Fitting a nanobody to a Flavobacteriales N-acetyltransferase

A surface that mixes greasy side chains with charged ones sets a binder two tasks: to cover the nonpolar groups closely, and to give any polar group it buries a partner in place of water. That was the problem at this site on an N-acetyltransferase from a Flavobacteriales bacterium, where methionine, phenylalanine and valine lay among glutamates, lysines and exposed backbone. All structures and outcomes here are predictions from models, and none has been checked by experiment.

Target sequence: MSDLSRIPMVNDTSSRQFEMEVDGRMAKVEYELNGTKMFLTHAKVPKSLAGKGVGAEIVERVFTFIEENNLKLVPMCSFVTAHLRKHPEWKRIVEKGVEV

Starting nanobody: EVQLVESGGGLVQTGDSLRLSCAASGSTSGIDISAWFRQAPGKQRELVARVTKEGITYYADFAKVRFTISRDTAKQTVYLQMSSLRPEDTAVYYCAVDANGDFYWGQGTQVTVSS

Here is the predicted structure of the unmutated complex.
């Protein structure tokens, strides 16, 4: 999938999850939002989309959303924590006092 | 699959201490992050504290002085020690864990702090 940039991400606030539909399959990042803190609790990428960069793409878009909306990230899921360790520039949006 | 059971909630007085327990069962070897959240009536659920398998802790501002999260890995149990309880601490307290990329919630235990 060379053009994930054309696929929209939807923030379904009633289900508290970000969604991207890729090739008929749904990638998701679930969250809890309290005040300015967004707790990313679960990242789910269907196995059929593995190796296509969908997981990294949805996480990057969620991080961008967090930054653009003046929120702070609290990672509660190992997928998100792993991404932060690979891309430490994103630690700038992490809630004060949260170590990754 | 992981199952979480909270216990230790109840009705207490302002100033009291209370220890909540969260027993984990099932496929517990993959637990990486353990946490307590709470939800007061009419409010959104909020983090109280979290601890990693390495023992690294994080506390919400309201909890930093009065609450302590800890783990007993032999018992697969995470605790929340609460002291100097106030009426605003009244909420359902939920245990939560990240295990092998899946996130699990307990059923919650009610804590009610009377004046």
């Amino acid at each position: 999938m060379s053009d994930l940039s054309r696929i929209p991400m939807v923030n379904d606030t009633s289900s508290r999850q970000f969604e991207m539909e890729v090739d008929g399959r749904m990638a998701k990042v679930e969250y809890e939002l309290n005040g300015t803190k967004m707790f990313l609790t679960h990242a789910k990428v269907p196995k059929s989309l593995a190796g296509k960069g969908v997981g990294a793409e949805i996480v990057e878009r969620v991080f961008t959303f967090i930054e653009e909306n003046n929120l702070k990230l609290v990672p509660m899921c190992s997928f998100v924590t792993a991404h932060l360790r690979k891309h430490p520039e994103w630690k700038r949006i992490v809630e004060k006092g949260v170590e990754v | 699959e992981v199952q979480l059971v909270e216990s230790g909630g109840g009705l207490v007085q302002t100033g009291d201490s209370l220890r909540l327990s969260c027993a984990a069962s099932g496929s517990t070897s993959g637990i990486d992050i353990s946490a307590w959240f709470r939800q007061a009536p009419g409010k959104q659920r909020e983090l109280v504290a979290r601890v990693t398998k390495e023992g690294i802790t994080y506390y919400a501002d309201f909890a930093k002085v009065r609450f302590t999260i800890s783990r007993d890995t032999a018992k697969q149990t995470v605790y929340l020690q609460m002291s100097s309880l106030r009426p605003e601490d009244t909420a359902v307290y939920y245990c939560a864990v990240d295990a092998n990329g899946d996130f699990y919630w307990g059923q919650g235990t009610q804590v009610t702090v009377s004046s």

Residues are numbered sequentially along each chain, without an antibody numbering scheme. At the start, the binder's Ile33, Phe37, Arg50 and Phe103 gathered around the target's Met76. Its CDR3 loop reached the target's His42, Cys77 and Ser78, CDR2 lay along the stretch from Glu95 to Glu99, and framework Arg45 formed a salt bridge with target Glu32. Each round mutated the best design so far, called the reference, beginning with this one.

1. N100G and G101E, both in CDR3, together outperformed the starting design in silico. Asn100 had made no steady contact, whereas Gly100 brushed the target's His42 and Ser78. Glu101 kept the hydrogen bond to His42 that Gly101 had made, which was possible because the bond used backbone atoms. Moving the glycine may have let the loop settle more comfortably, but neither mutation could be credited alone. Both were carried into the new reference.

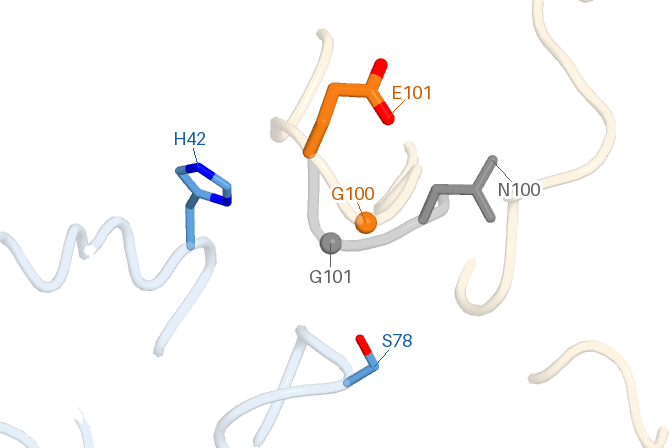
N100G and G101E near target His42 and Ser78, with old side chains in gray, new ones in orange and target residues in blue. Here and below, any dashes link polar atoms that lie close in one sampled model; the text goes by what most predictions agree on, which may be fewer bonds.

2. Y58T, in CDR2, underperformed the reference in silico by a wide margin. Tyr58 had hydrogen-bonded to the target's Lys37 and packed against Glu95 and Val98; with threonine, the binder could no longer be placed reliably. Threonine has a hydroxyl too, but it probably lacked the reach and the broad ring needed here. Tyr58 stayed.

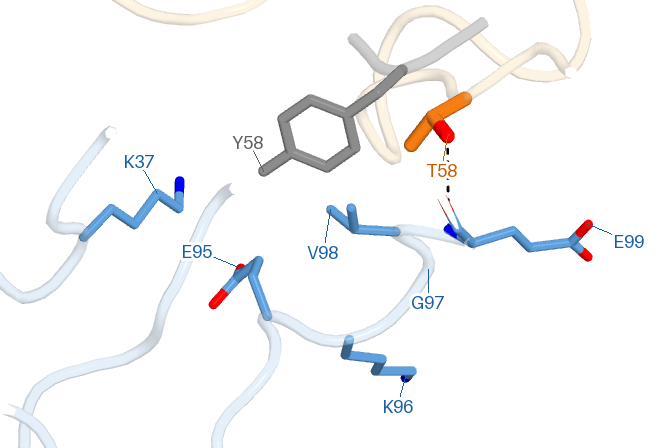
Y58T with target Lys37 and the stretch from Glu95 to Glu99.

3. Pairing I56V with Y58E in CDR2 also underperformed heavily, leaving no dependable model of the complex. Ile56 had rested against the target's Glu99, and valine shortened that side chain. Glutamate at 58 might have paired with target Lys37, but it removed the ring and put negative charge near Glu95. The two effects could not be separated, and both mutations were dropped.

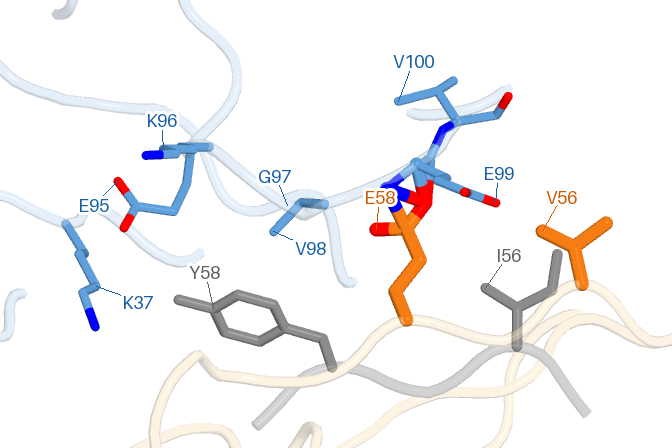
I56V and Y58E beside target Lys37, Glu95, Val98 and Glu99.

4. With I33S in CDR1 and D102E in CDR3, the design greatly underperformed in silico. Ile33 had packed on the target's Met76 and Asp102 on His42, and the variant had no clear binding mode. Small, polar serine seemed the likelier cause, since it offers a methionine little nonpolar surface, although the longer acid at 102 may also have mattered. Neither was kept.

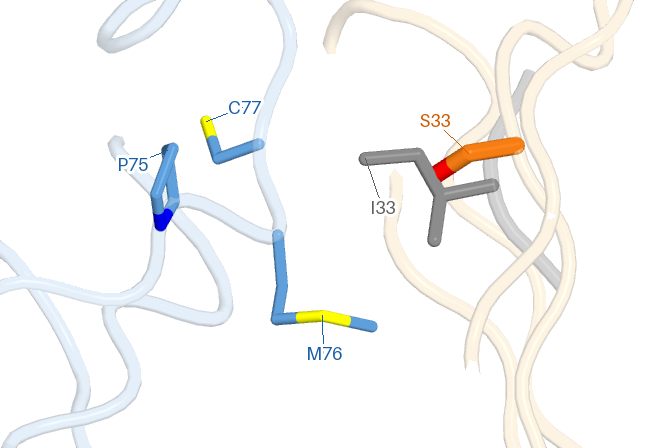
I33S next to target Pro75, Met76 and Cys77.

5. F103L, alone in CDR3, underperformed severely and was discarded. The ring of Phe103 had lain against the target's Thr41, His42 and Met76, and with leucine the model settled on no convincing arrangement. Because leucine is also hydrophobic, the result suggested that this position depended on the size or flat shape of the ring.

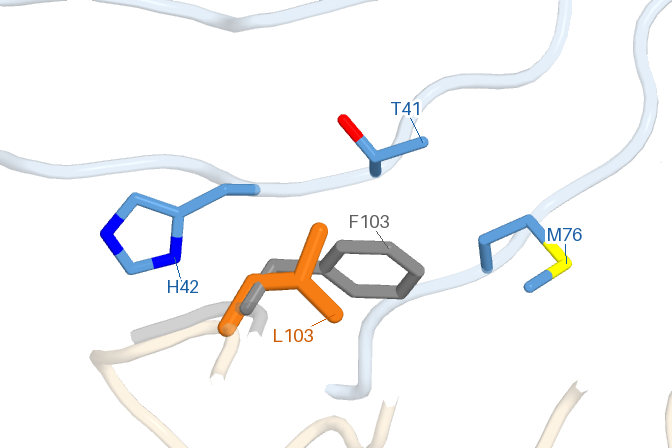
F103L with target Thr41, His42 and Met76.

6. The combination of I33L and Y58F plainly underperformed the reference. Leu33 still packed on the target's Met76, and Phe58 covered Val74, Glu95, Gly97 and Val98, but without a hydroxyl it lost the hydrogen bond to Lys37. Elsewhere, the binder's Asp32 came to rest on target Ser78, while its Asp102 left His42. The missing hydrogen bond was a plausible cost, though the reshaped side chain at 33 could have shared the blame. The reference stood.

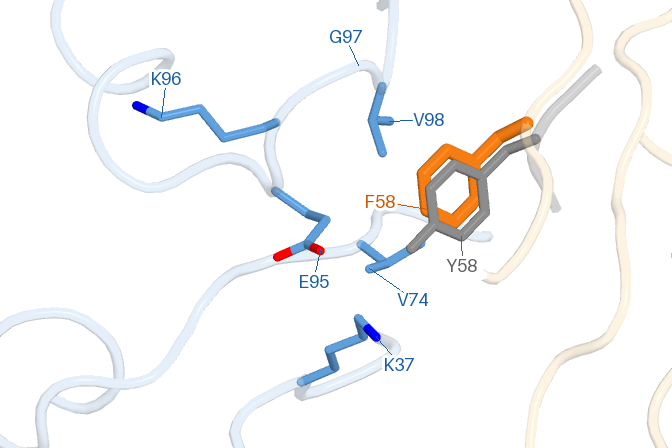
Y58F among target Lys37, Val74, Glu95, Gly97 and Val98.

7. D98S together with F103L, both in CDR3, underperformed badly in silico and gave no trustworthy complex. Asp98 had packed on the target's Cys77 and hydrogen-bonded to the backbone of Ser78, a bond that shorter serine might struggle to reach. However, F103L had done comparable damage by itself, so this round revealed little about position 98. Both mutations were set aside.

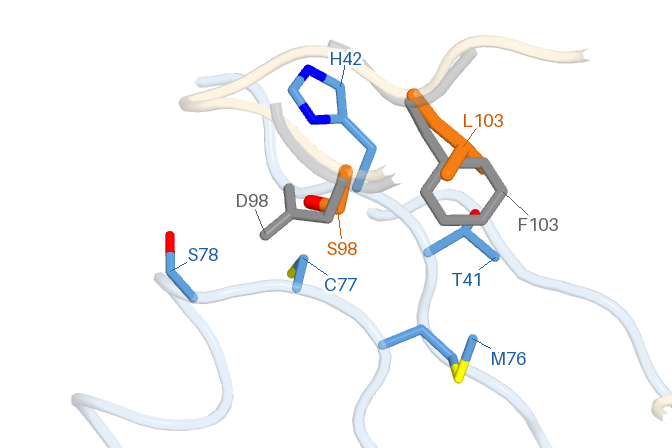
D98S and F103L near target Thr41, His42, Met76, Cys77 and Ser78.

8. I33P with F103I underperformed by a large margin, and the pair was rejected. Both original binder residues had touched the target's Met76, and without them the nanobody's position became uncertain. Proline could have distorted the CDR1 backbone, while branched isoleucine, like leucine, could not reproduce a flat ring. Either might have been enough.

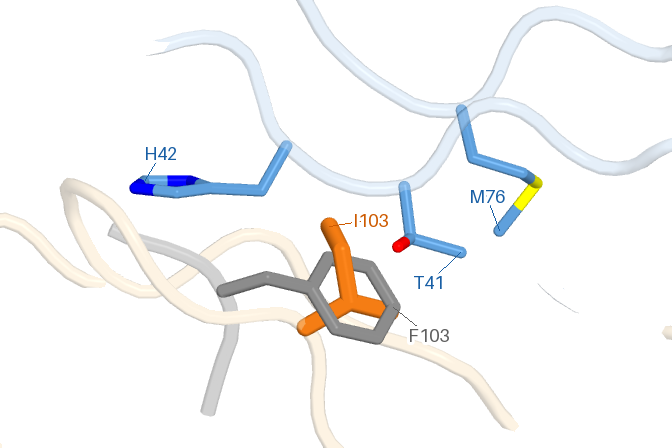
F103I facing target Thr41, His42 and Met76.

9. On its own, F103R strongly underperformed in silico. No reliable interface replaced the packing of the binder's Phe103 against the target's Thr41, His42 and Met76. Arginine is large and ends in a flat group, but it is also flexible and charged, which presumably suited this partly nonpolar patch poorly. Phenylalanine remained.

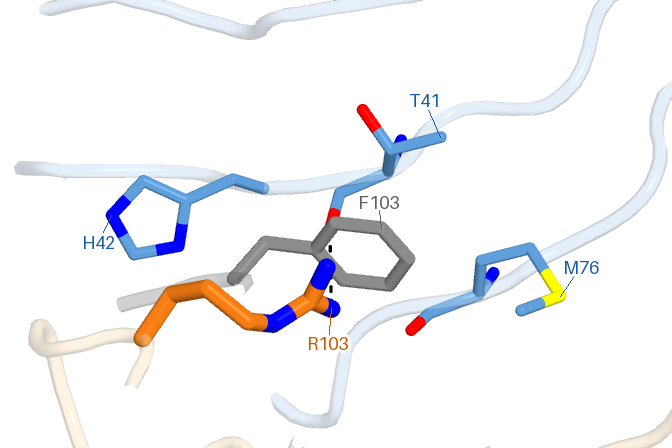
F103R alongside target Thr41, His42 and Met76.

10. Two CDR3 mutations, D98L and E101D, jointly underperformed by a long way, and the complex could not be modelled with confidence. Leucine had no polar side-chain atoms to stand in for Asp98 at the backbone of the target's Ser78. Aspartate at 101 could in principle have kept the backbone bond to target His42, so suspicion fell more on D98L, without proof. Neither went forward.

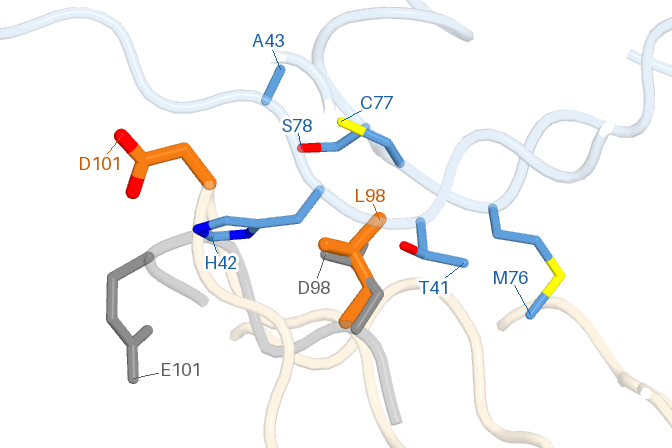
D98L and E101D with target His42, Cys77, Ser78 and their neighbours.

11. A35S in CDR1 and G100K in CDR3 outperformed the reference in silico. Ser35, like the alanine before it, only grazed the target's Met76. Lys100 kept a faint contact with target His42 and gave up the glycine's touch on Ser78. These marginal contacts did not explain the gain, but position 100 evidently did not require glycine. The variant became the reference, with both mutations retained.

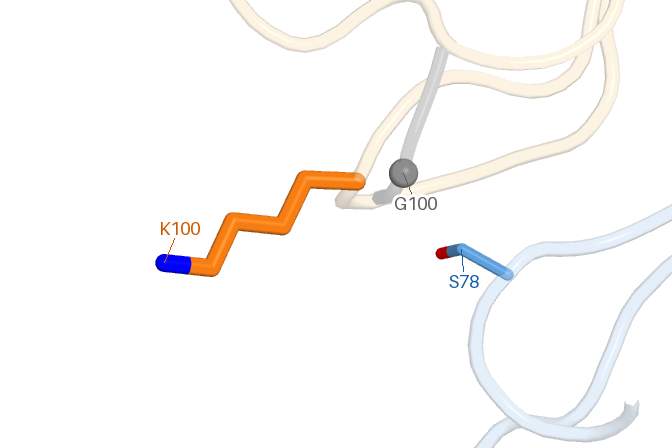
G100K near target Ser78.

12. Y58R sharply underperformed the new reference. Tyr58 had been bonded to the target's Lys37 and spread across Glu95, Gly97 and Val98, whereas the arginine variant had no well-defined placement. Any attraction to Glu95 apparently failed to make up for losing the ring and bringing a positive charge toward Lys37. The tyrosine was kept.

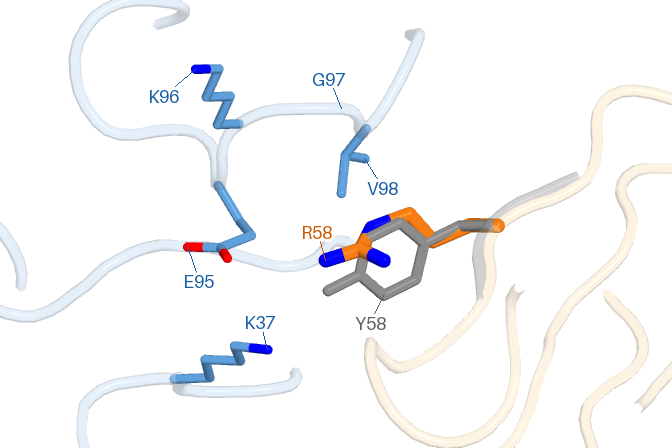
Y58R with target Lys37 and the stretch from Glu95 to Val98.

13. In CDR1, D32I underperformed in silico, clearly though not drastically. Aspartate and isoleucine both merely skimmed the target's Ser78. The binder's Asp102 also moved away from the like-charged target Glu30, which would ordinarily help, so the contacts left the result unexplained. A greasy side chain may simply have been ill suited to this edge of the interface. Asp32 stayed.

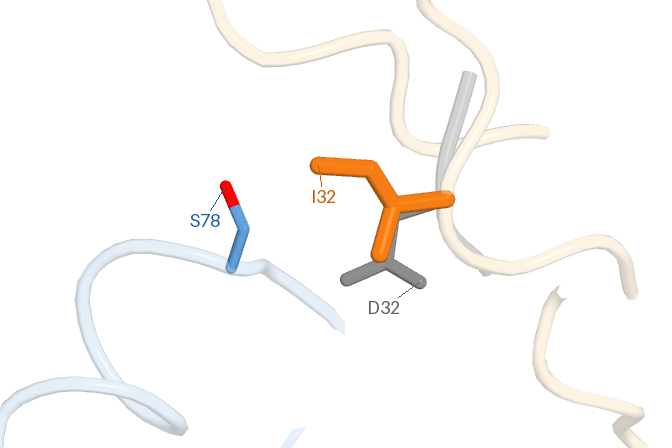
D32I beside target Ser78.

14. Combining I33W with Y58K produced a design that underperformed steeply and had no credible docking arrangement. Tryptophan may have been too bulky for the place Ile33 occupied against the target's Met76. Lysine at 58 gave up the aromatic packing and set one positive charge near another, target Lys37. The costs could not be apportioned, and both mutations were abandoned.

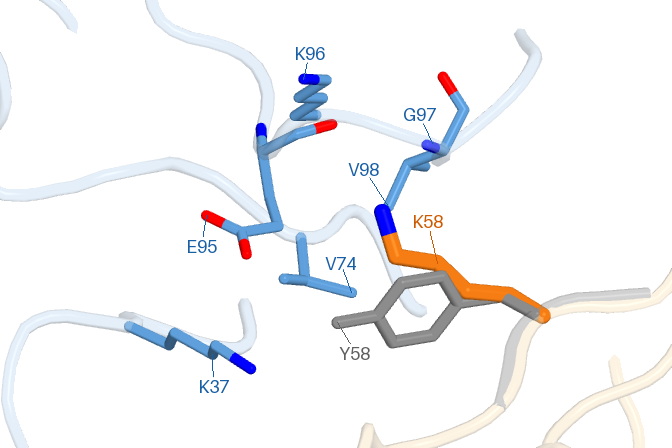
Y58K near target Lys37, Val74, Glu95 and Val98.

15. F103H underperformed the reference, though less severely than the other replacements at this position. His103 still packed on the target's His42 but lost the phenylalanine's contact with Thr41, while the binder's Tyr58 picked up target Val74. A flat aromatic ring therefore seemed enough to preserve the binding mode, with the larger, less polar phenyl ring fitting better. The reference was unchanged.

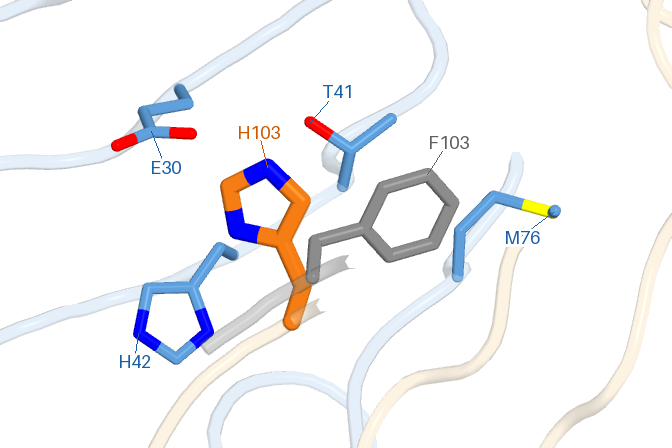
F103H with target Glu30, Thr41, His42 and Met76.

16. I56N, in CDR2, outperformed the reference in silico by a wide margin. Ile56 had only packed against the target's Glu99; Asn56 kept that packing and added a hydrogen bond. An amide can donate to an acidic residue where a hydrocarbon cannot, which probably contributed to the gain. The wider interface shifted as well. The binder's Tyr58 gained a hydrogen bond to target Glu95 and packing on Phe39, and its Leu47 made a backbone hydrogen bond with target Asn34. Binder Asp102 drew away from target Glu30, and binder Trp105 lost contact with target Glu32. Asn56 joined the reference.

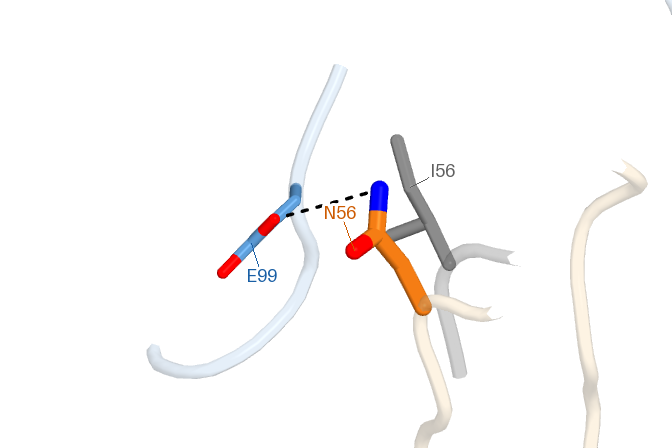
I56N next to target Glu99.

17. Y58H with F103L underperformed heavily in silico, and no dependable complex emerged. By then, the binder's Tyr58 was hydrogen-bonded to the target's Lys37 and Glu95 and packed on Phe39 and Val98, a span that the shorter histidine might not cover. Since F103L alone had already been highly disruptive in an earlier reference, the histidine could not be judged separately. Both were dropped.

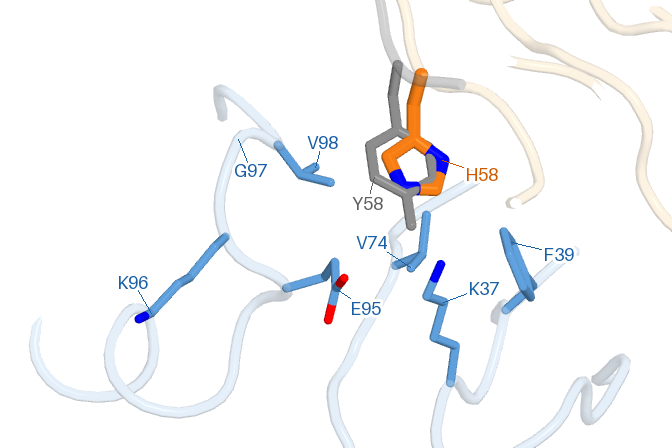
Y58H among target Lys37, Phe39, Glu95 and Val98.

18. The CDR1 pair I33R and S35G greatly underperformed and was not adopted. Arg33 still packed on the target's Met76 and added a hydrogen bond to Thr81, but it came close to the like-charged Arg85. Gly35 lost the serine's light touch on Met76. In the framework, the binder's Arg45 and Leu47 lost their backbone hydrogen bonds with target Asn34, and its Phe37 left target Glu32, although binder Glu46 gained packing on Asn34. Repulsion and a shifted framework plausibly outweighed the new bond, with each mutation's share unknown.

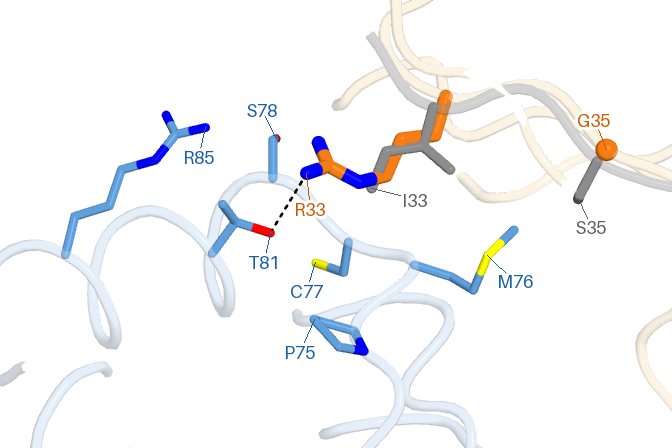
I33R and S35G near target Met76, Thr81 and Arg85.

19. K53S, in CDR2, roughly matched the reference in silico. Neither lysine nor serine made steady contact with the target, which was consistent with a change in size and charge mattering so little. The reference kept Lys53.

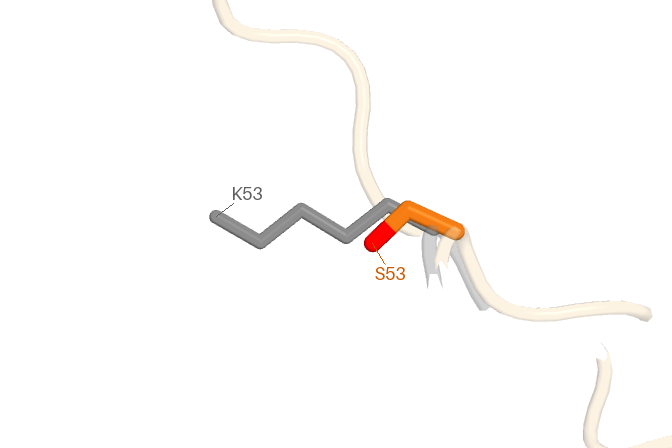
K53S, with no target residue close enough to be drawn.

The best design overall came from round 16 and carried A35S, N100K, G101E and I56N relative to the start. It far outperformed the starting nanobody in silico, and its interface was predicted with confidence.

Final nanobody: EVQLVESGGGLVQTGDSLRLSCAASGSTSGIDISSWFRQAPGKQRELVARVTKEGNTYYADFAKVRFTISRDTAKQTVYLQMSSLRPEDTAVYYCAVDAKEDFYWGQGTQVTVSS

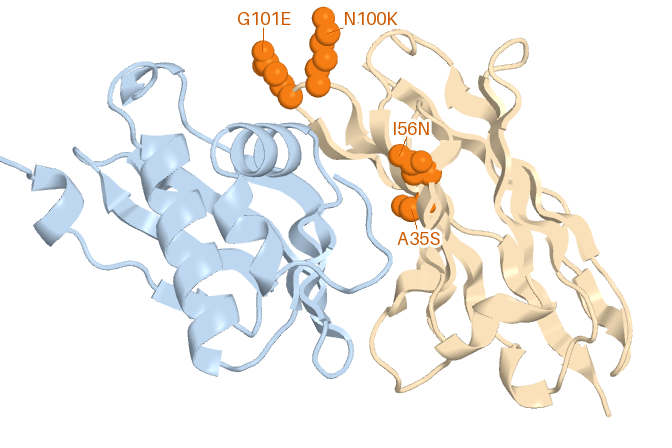
The final complex, with the target in pale blue, the binder in pale orange and side chains that differ from the start as orange spheres.

For this target, the predictions favored a binder that surrounded Met76 and held aromatic rings on either side. In the final model, the binder's Ile33, Phe37, Leu47 and Arg50 covered that methionine. Binder position 58 was best served by tyrosine, whose ring packed on the target's Phe39 and Val98 and which also bonded to Lys37 and Glu95. Position 103 favored phenylalanine against target Thr41 and His42, with histidine a poorer substitute.

Around this core, the predictions favored matched polar groups, above all asparagine at binder position 56 facing target Glu99. The binder's Asp98 bonded to target Ser78, and its Ile33 supplied moderate nonpolar bulk, although both were only ever replaced alongside other mutations. The framework contributed too, with the binder's Arg45 bridging to target Glu32 and both Arg45 and Leu47 making backbone bonds with target Asn34.

The models argued against non-aromatic side chains at binder positions 58 and 103, against isoleucine at 32 and, less certainly, against a positive charge at 33 near the target's Arg85. Positions 53, 100 and 101 appeared to leave more freedom.